Side-chain substitutions in a minibinder against a Streptomyces anti-sigma factor antagonist

The starting design was a helical minibinder of 86 residues, modelled with its second and fifth helices lying against an anti-sigma factor antagonist from Streptomyces. All structures and binding effects described here were computed, not measured.

Target sequence: MPENHEPPGSALLAGPAAAPAHEDGPGPTVLALRGEIDLLTAPALSARLDALTARPRPDLVLDLRPTEFIDCAGLGVLCRARNRVLARGGRLRLVTDSARFLGMLRLTGLGDVFEVHPRLPGPHGAPG

Starting binder sequence: STLEDFRNLARKFPDIRRAWEKSMLAQLGGKSPEKLEEVLRFIEEQGASPETSQEELWAVVDKAAEKFGVDPDSLWVFINAIFNAQ

Predicted starting complex, target first:
Amino acid sequence: MPENHEPPGSALLAGPAAAPAHEDGPGPTVLALRGEIDLLTAPALSARLDALTARPRPDLVLDLRPTEFIDCAGLGVLCRARNRVLARGGRLRLVTDSARFLGMLRLTGLGDVFEVHPRLPGPHGAPG
Amino acid sequence: STLEDFRNLARKFPDIRRAWEKSMLAQLGGKSPEKLEEVLRFIEEQGASPETSQEELWAVVDKAAEKFGVDPDSLWVFINAIFNAQ
């Protein structure tokens, strides 16, 4: 981590049950995050997202629709991933329509920080 | 005060109180709730408030995280939730 750590961006875990990063090509990498994401799961997620963002212009979609719960450690991991993505000229999208999660983002000052969509992007990650 | 702001957050969002407080206390070595109060007090003593700019808040949070041995990203999120729940 850089010594002068910026305010957290954000990203989250897919456990073994989620689809792994399956495309390094022109389409986005999509990772579904299930269950509870908290202090216990955050380190493994952070390591996974560090790997997925260790490339030029990473294009990452985190599907949070199956996420049941997130704590401050989990949101911190999202912040870290976003900072890494932006530093590399990439794009991070979160997928959720959960009013509770959106409210949590607003509560933590992150309501305008993340690009949030209610649905996954179209096939191939093609524009449109 | 920051402690009063935390109590207000905990009352308005009890699931955040249960899980997020537990996460912070675990990082603080699983010590008594008084340790979390020390962290909040330190934040306030450094001049942080809901009006503090995000850049200034980050500097205060980073210092607190180092002093108390907690993850600065976790603490950052936690403090913002406290301040914005007002």
């Amino acid at each position: 981590m850089p010594e002068n750590h910026e305010p957290p961006g954000s990203a989250l875990l897919a456990g073994p049950a989620a689809a792994p990063a399956h495309e390094d090509g022109p389409g986005p990498t999509v990772l579904a995050l299930r269950g509870e994401i908290d202090l216990l799961t955050a380190p493994a997620l952070s390591a996974r997202l560090d790997a997925l963002t260790a490339r030029p212009r990473p294009d990452l979609v985190l599907d949070l629709r199956p996420t049941e719960f997130i704590d401050c450690a989990g949101l911190g991991v999202l912040c870290r991933a976003r900072n890494r993505v932006l530093a590399r000229g990439g794009r991070l999208r979160l997928v959720t329509d959960s009013a509770r999660f959106l409210g949590m983002l607003r509560l933590t000052g992150l309501g305008d920080v993340f690009e949030v969509h209610p649905r996954l992007p179209g096939p191939h990650g093609a524009p449109g | 005060s920051t402690l009063e702001d935390f109590r207000n957050l905990a009352r308005k969002f009890p699931d955040i109180r249960r899980a997020w407080e537990k996460s912070m206390l675990a990082q603080l070595g699983g010590k008594s709730p008084e340790k979390l109060e020390e962290v909040l007090r330190f934040i306030e003593e450094q001049g942080a408030s809901p009006e503090t700019s995000q850049e200034e808040l980050w500097a205060v949070v980073d210092k607190a995280a180092e002093k108390f041995g907690v993850d600065p990203d976790s603490l950052w999120v936690f403090i913002n939730a406290i301040f914005n729940a007002q």

On binder helix 2, Trp20 rested against target Asp71, Cys72, Leu75, Met104 and Thr108 and hydrogen-bonded to the backbone of Ile70. Binder Ser23 formed a hydrogen bond with target Asp71, and binder Asp15 a salt bridge with target Arg100. On helix 5, Val77 shared several of Trp20's partners, while Asp73 met target His5 and Gly76. Binder Phe13, Ala81 and Asn84 gathered around target Leu107, and binder Trp58 and Trp76 lay along the target's N-terminal segment. Each round altered the working design, meaning the best-ranked sequence up to that point, and was judged against it.

(1) The A26K variant was predicted to bind the target worse. Ala26, on binder helix 2, had only grazed Leu39 in a target loop, and the lysine variant could not be placed reliably. A long, charged side chain may have been a poor neighbour for that leucine, and alanine was kept.

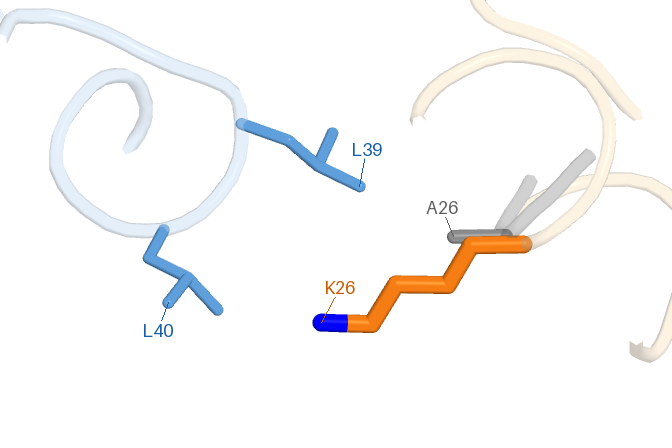
A26K laid onto the earlier design's pose, with the old side chain in gray, the new one in orange and target Leu39 and Leu40 in blue. Throughout, dashed lines are the polar contacts of just the one model drawn; the text follows the consensus of the predictions, so the two can differ.

(2) The L9F substitution outperformed the working design in predicted binding and was carried forward. On binder helix 1, leucine and phenylalanine alike made only marginal contact with target Leu107, and the salt bridge from binder Asp15 to target Arg100 disappeared. These contacts did not explain the gain.

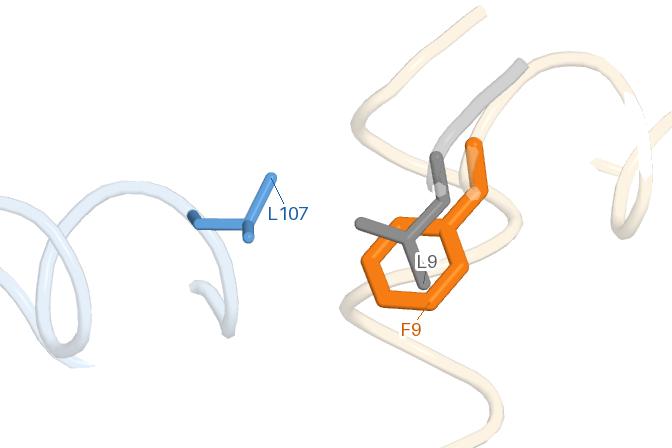
L9F, shown with target Leu107.

(3) For the N84M variant, the modelled interface bound far worse. Asn84, on binder helix 5, had hydrogen-bonded to the backbone of target Leu107, whereas the methionine variant had no dependable binding arrangement. Methionine lacks the amide that made this bond, a plausible reason for the loss, and asparagine was retained.

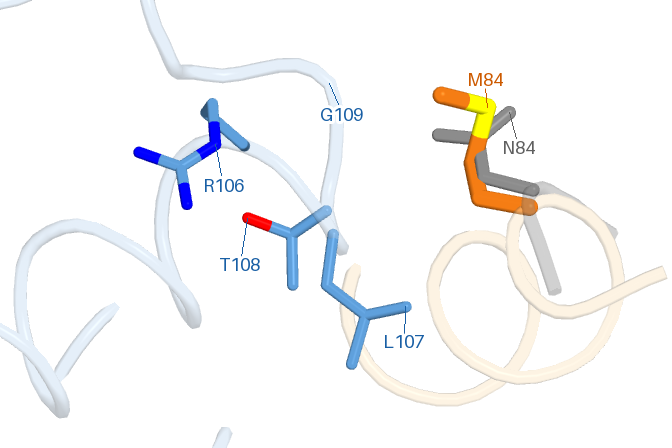
N84M, shown with target Arg106, Leu107, Thr108 and Gly109.

(4) D73R was predicted to impair binding greatly and was set aside. Asp73, on binder helix 5, had rested on Gly76 in a target helix; with arginine, the binder's placement became uncertain. A flexible, positively charged side chain may have been unwelcome near target Arg80.

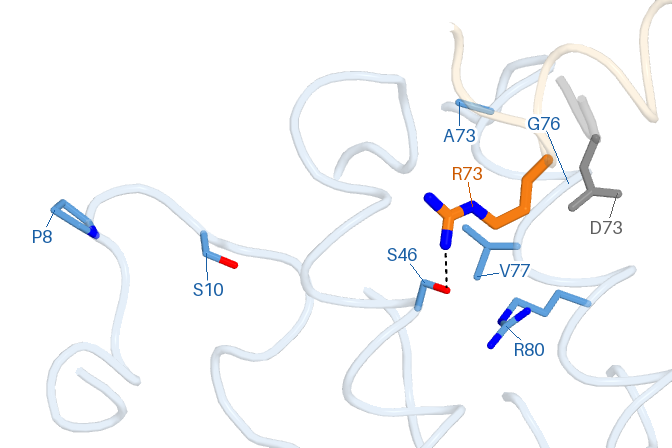
D73R amid target residues including Ala73, Gly76 and Arg80.

(5) The D73Y variant was predicted to bind better and became the working design. Tyrosine kept the contact with target Gly76, added Pro8, Cys79 and Arg80, and hydrogen-bonded to Asn83 and the backbones of Asn4 and Glu6. Elsewhere, binder Trp20 lost its hydrogen bond to target Ile70. Because glycine leaves a helix surface open, a flat ring with a polar tip probably covered this patch better than either aspartate or arginine.

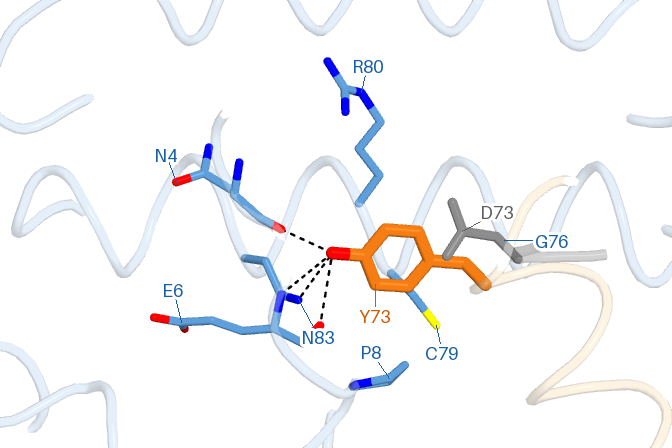
D73Y, shown with target Asn4, Glu6, Pro8, Gly76, Cys79, Arg80 and Asn83.

(6) I16Y underperformed the working design in the predictions. Ile16, on binder helix 2, had scarcely reached target Leu107, whereas tyrosine lay against both Met104 and Leu107. The added contact did not account for the decline, although fitting a larger, hydroxyl-bearing ring beside these nonpolar residues may have carried a cost. Isoleucine stayed.

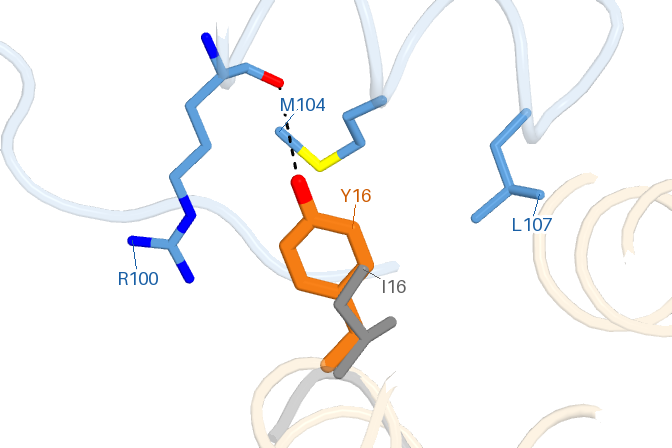
I16Y beside target Arg100, Met104 and Leu107.

(7) For the W20N variant, computed binding was far worse, so tryptophan was kept. Its ring had spanned target Asp71, Cys72, Leu75, Met104 and Thr108, but asparagine reached only Cys72, touching it and hydrogen-bonding to its backbone. Binder Ser23 also lost its bond to target Asp71. New contacts from binder Ile16 to target Leu107 and binder Phe78 to target Cys72 apparently could not replace the broad, largely nonpolar coverage of the indole.

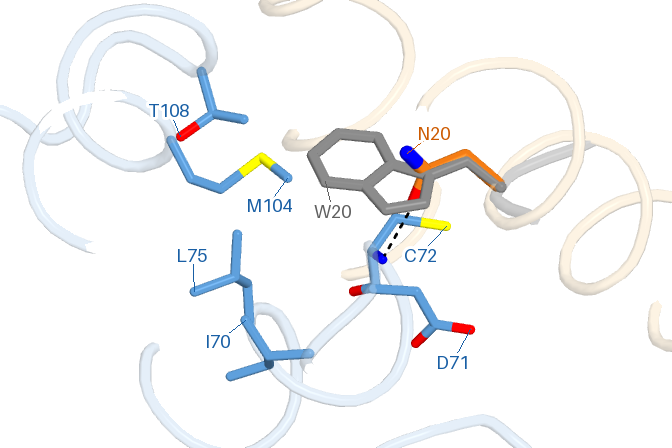
W20N, shown with target Ile70, Asp71, Cys72, Leu75, Met104 and Thr108.

(8) Y73H brought a predicted impairment and was not adopted. Histidine still lay on target Gly76 and Cys79, but gave up Pro8, Arg80 and the hydrogen bonds that tyrosine had made. This suggested that a ring alone was insufficient, and that tyrosine's length and hydroxyl helped it reach along the target helix to Asn83.

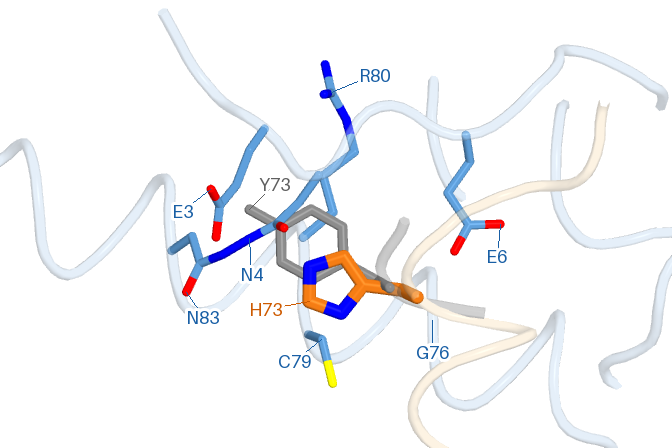
Y73H amid target residues including Gly76, Cys79, Arg80 and Asn83.

(9) The F13A variant was expected to bind the target worse. Phe13, in the loop preceding binder helix 2, had leaned on target Leu107, which alanine hardly reached. A sizeable hydrophobic side chain seemed necessary to bridge the distance to that leucine, and phenylalanine remained.

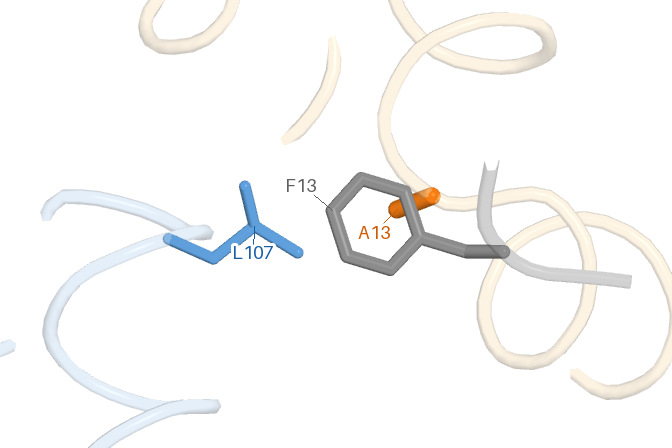
F13A beside target Leu107.

(10) S23Y fell far below the working design in predicted binding and was discarded. Serine's hydrogen bond to Asp71, in a target loop, gave way to tyrosine contacts with target Leu39 and Ala73. Binder Trp20 also lost touch with target Leu75, as did binder Gln27 with target Leu39. The bulky ring therefore appeared both to remove a polar anchor and to disturb its neighbours on helix 2.

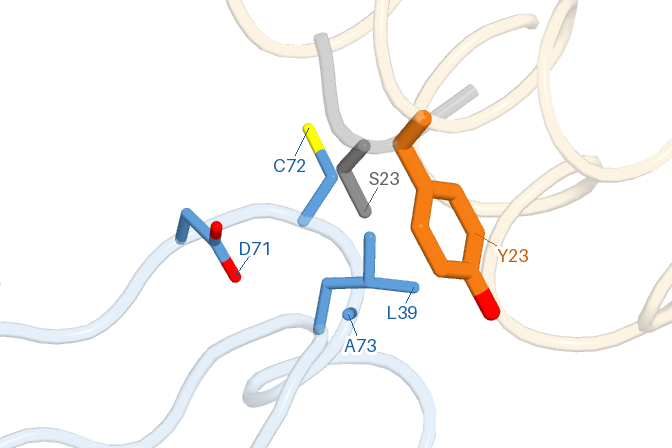
S23Y, shown with target Leu39, Asp71, Cys72 and Ala73.

(11) For the S23R variant, the interface was predicted to bind far worse. Arginine could in principle have replaced serine's hydrogen bond with a salt bridge to target Asp71, but no trustworthy arrangement of the complex emerged. Together with the tyrosine result, this pointed to limited room at the position, and serine was kept.

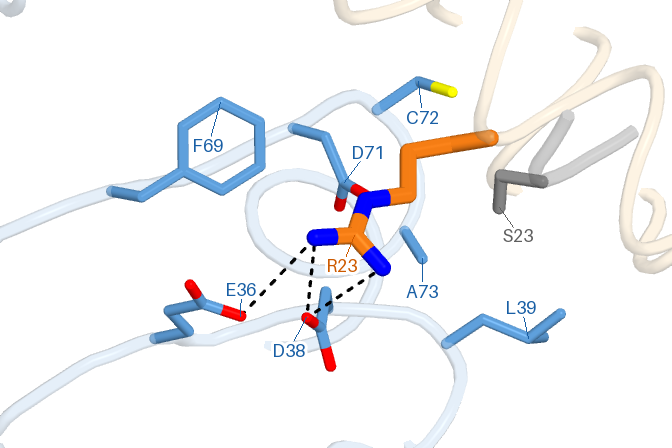
S23R amid target residues including Glu36, Asp38, Leu39 and Asp71.

(12) V77N was computed to impair binding. Val77, on binder helix 5, had sat against target Cys72, Leu75 and Thr108. Asparagine kept the first two and hydrogen-bonded to the Cys72 backbone but lost Thr108, while binder Ser74 came into contact with target Cys72. The new bond probably did not repay the cost of taking an amide out of water into a largely nonpolar patch, and valine was retained.

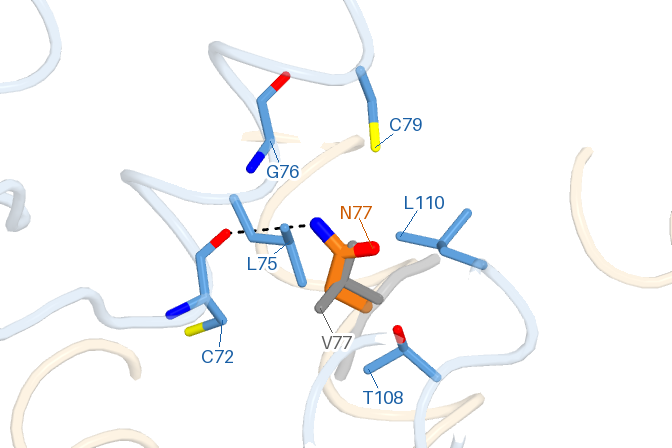
V77N amid target residues including Cys72, Leu75 and Thr108.

(13) The W20K variant was predicted to bind far worse and was dropped. Whereas tryptophan had joined the target surfaces around Leu75 and Met104, lysine left the binder without a well-defined position on the target. As with asparagine, the likely deficit was a wide, rigid ring, here compounded by the introduction of a charge.

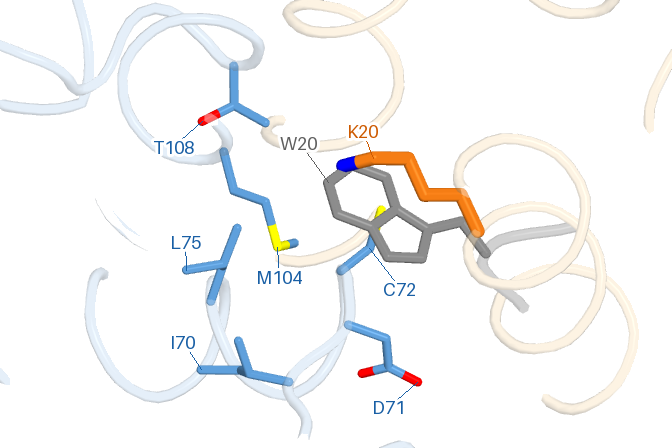
W20K, shown with target Ile70, Asp71, Cys72, Leu75, Met104 and Thr108.

(14) N80Y underperformed the working design by a wide predicted margin. Asn80, on binder helix 5, had touched target Thr108. Tyrosine kept that contact and added Gly109 in the adjoining loop, while binder Asn84 gained a hydrogen bond to the backbone of target Arg106. Nothing in these contacts explained so large a decline, and asparagine stayed.

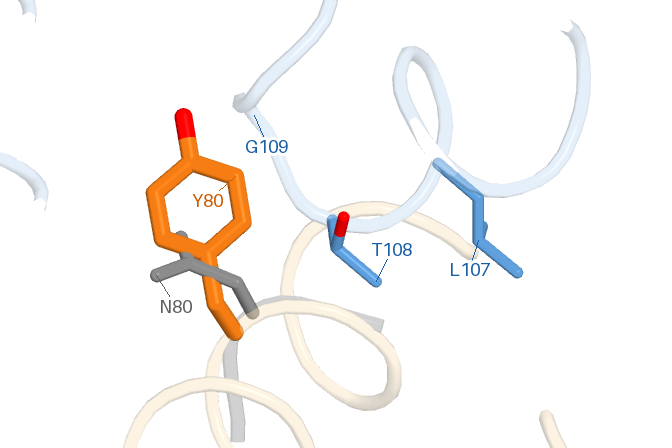
N80Y beside target Leu107, Thr108 and Gly109.

(15) For the N84L variant, the modelled interface bound worse. Leucine rested against target Thr108 but could not reproduce asparagine's hydrogen bond to the Leu107 backbone. Since leucine and methionine had each fared worse than asparagine, the polar bond seemed more valuable here than hydrophobic contact, and Asn84 was again kept.

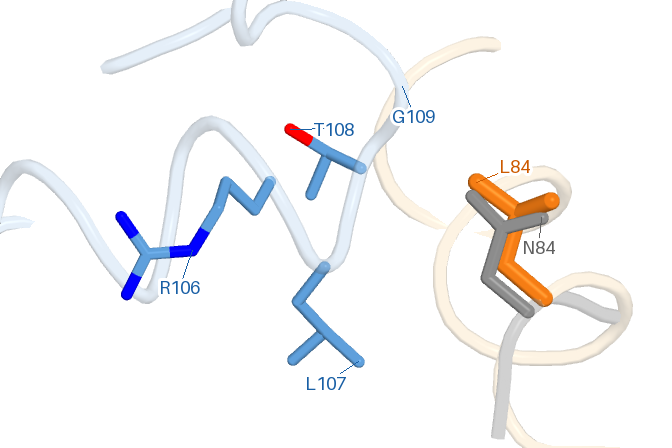
N84L, shown with target Arg106, Leu107, Thr108 and Gly109.

(16) A19D brought a predicted improvement in binding and was carried forward. Ala19, on binder helix 2, had lain against Phe69 in a target loop, and aspartate did the same. No new hydrogen bond or salt bridge appeared, so the contacts left the gain unexplained.

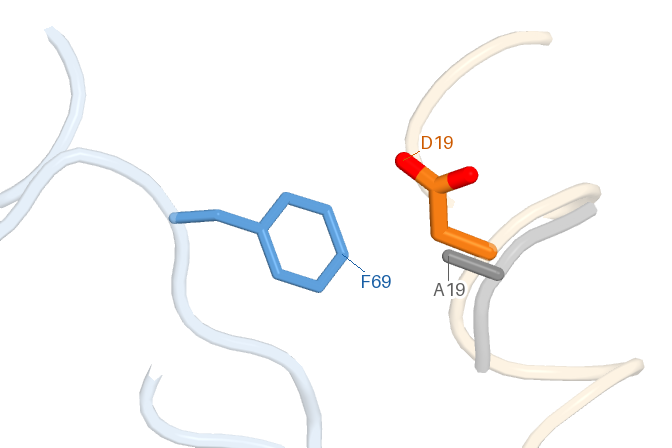
A19D beside target Phe69.

The best design overall was L9F/A19D/D73Y, which ranked far above the starting design in predicted binding and had a confidently modelled interface.

Final binder sequence: STLEDFRNFARKFPDIRRDWEKSMLAQLGGKSPEKLEEVLRFIEEQGASPETSQEELWAVVDKAAEKFGVDPYSLWVFINAIFNAQ

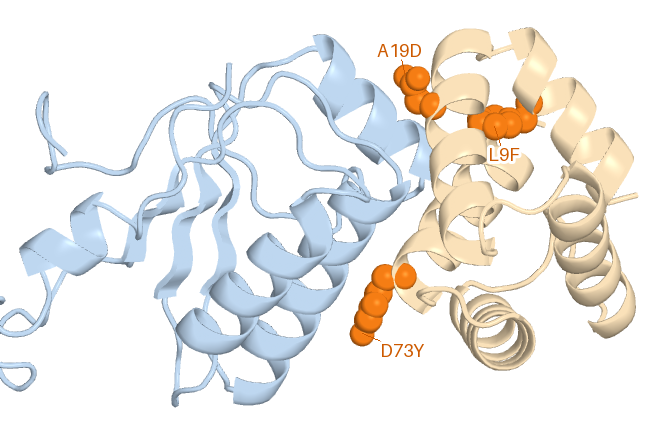
The final complex, with the target in pale blue, the binder in pale orange and the L9F/A19D/D73Y side chains as orange spheres.

Taken together, the predictions favored a binder that covered the largely nonpolar target surface formed by Cys72, Leu75, Met104, Leu107 and Thr108. On the binder, this meant a broad tryptophan ring at position 20, a compact hydrophobic valine at 77 and a phenylalanine at 13. Tyrosine was the preferred residue among those tried at binder position 73. In the final model it still covered target Gly76, Cys79 and Arg80 and hydrogen-bonded to Asn83, although its contacts with the target's N-terminal segment had not persisted.

Around this core, the predictions favored modest polar side chains: binder Ser23 bonded to target Asp71, binder Asn84 bonded to the backbone of target Leu107, and binder Asn80 beside target Thr108. Binder Phe9 and Asp19 were also preferred, for reasons the contacts did not reveal. The models argued against smaller or charged replacements at binder position 20, bulk at 23, a polar amide at 77 and hydrophobic residues at 84, as well as alanine at 13, lysine at 26 and arginine at 73. Tyrosine at 16 or 80 was likewise disfavored despite touching more of the target, so added contact alone was a poor guide to predicted binding.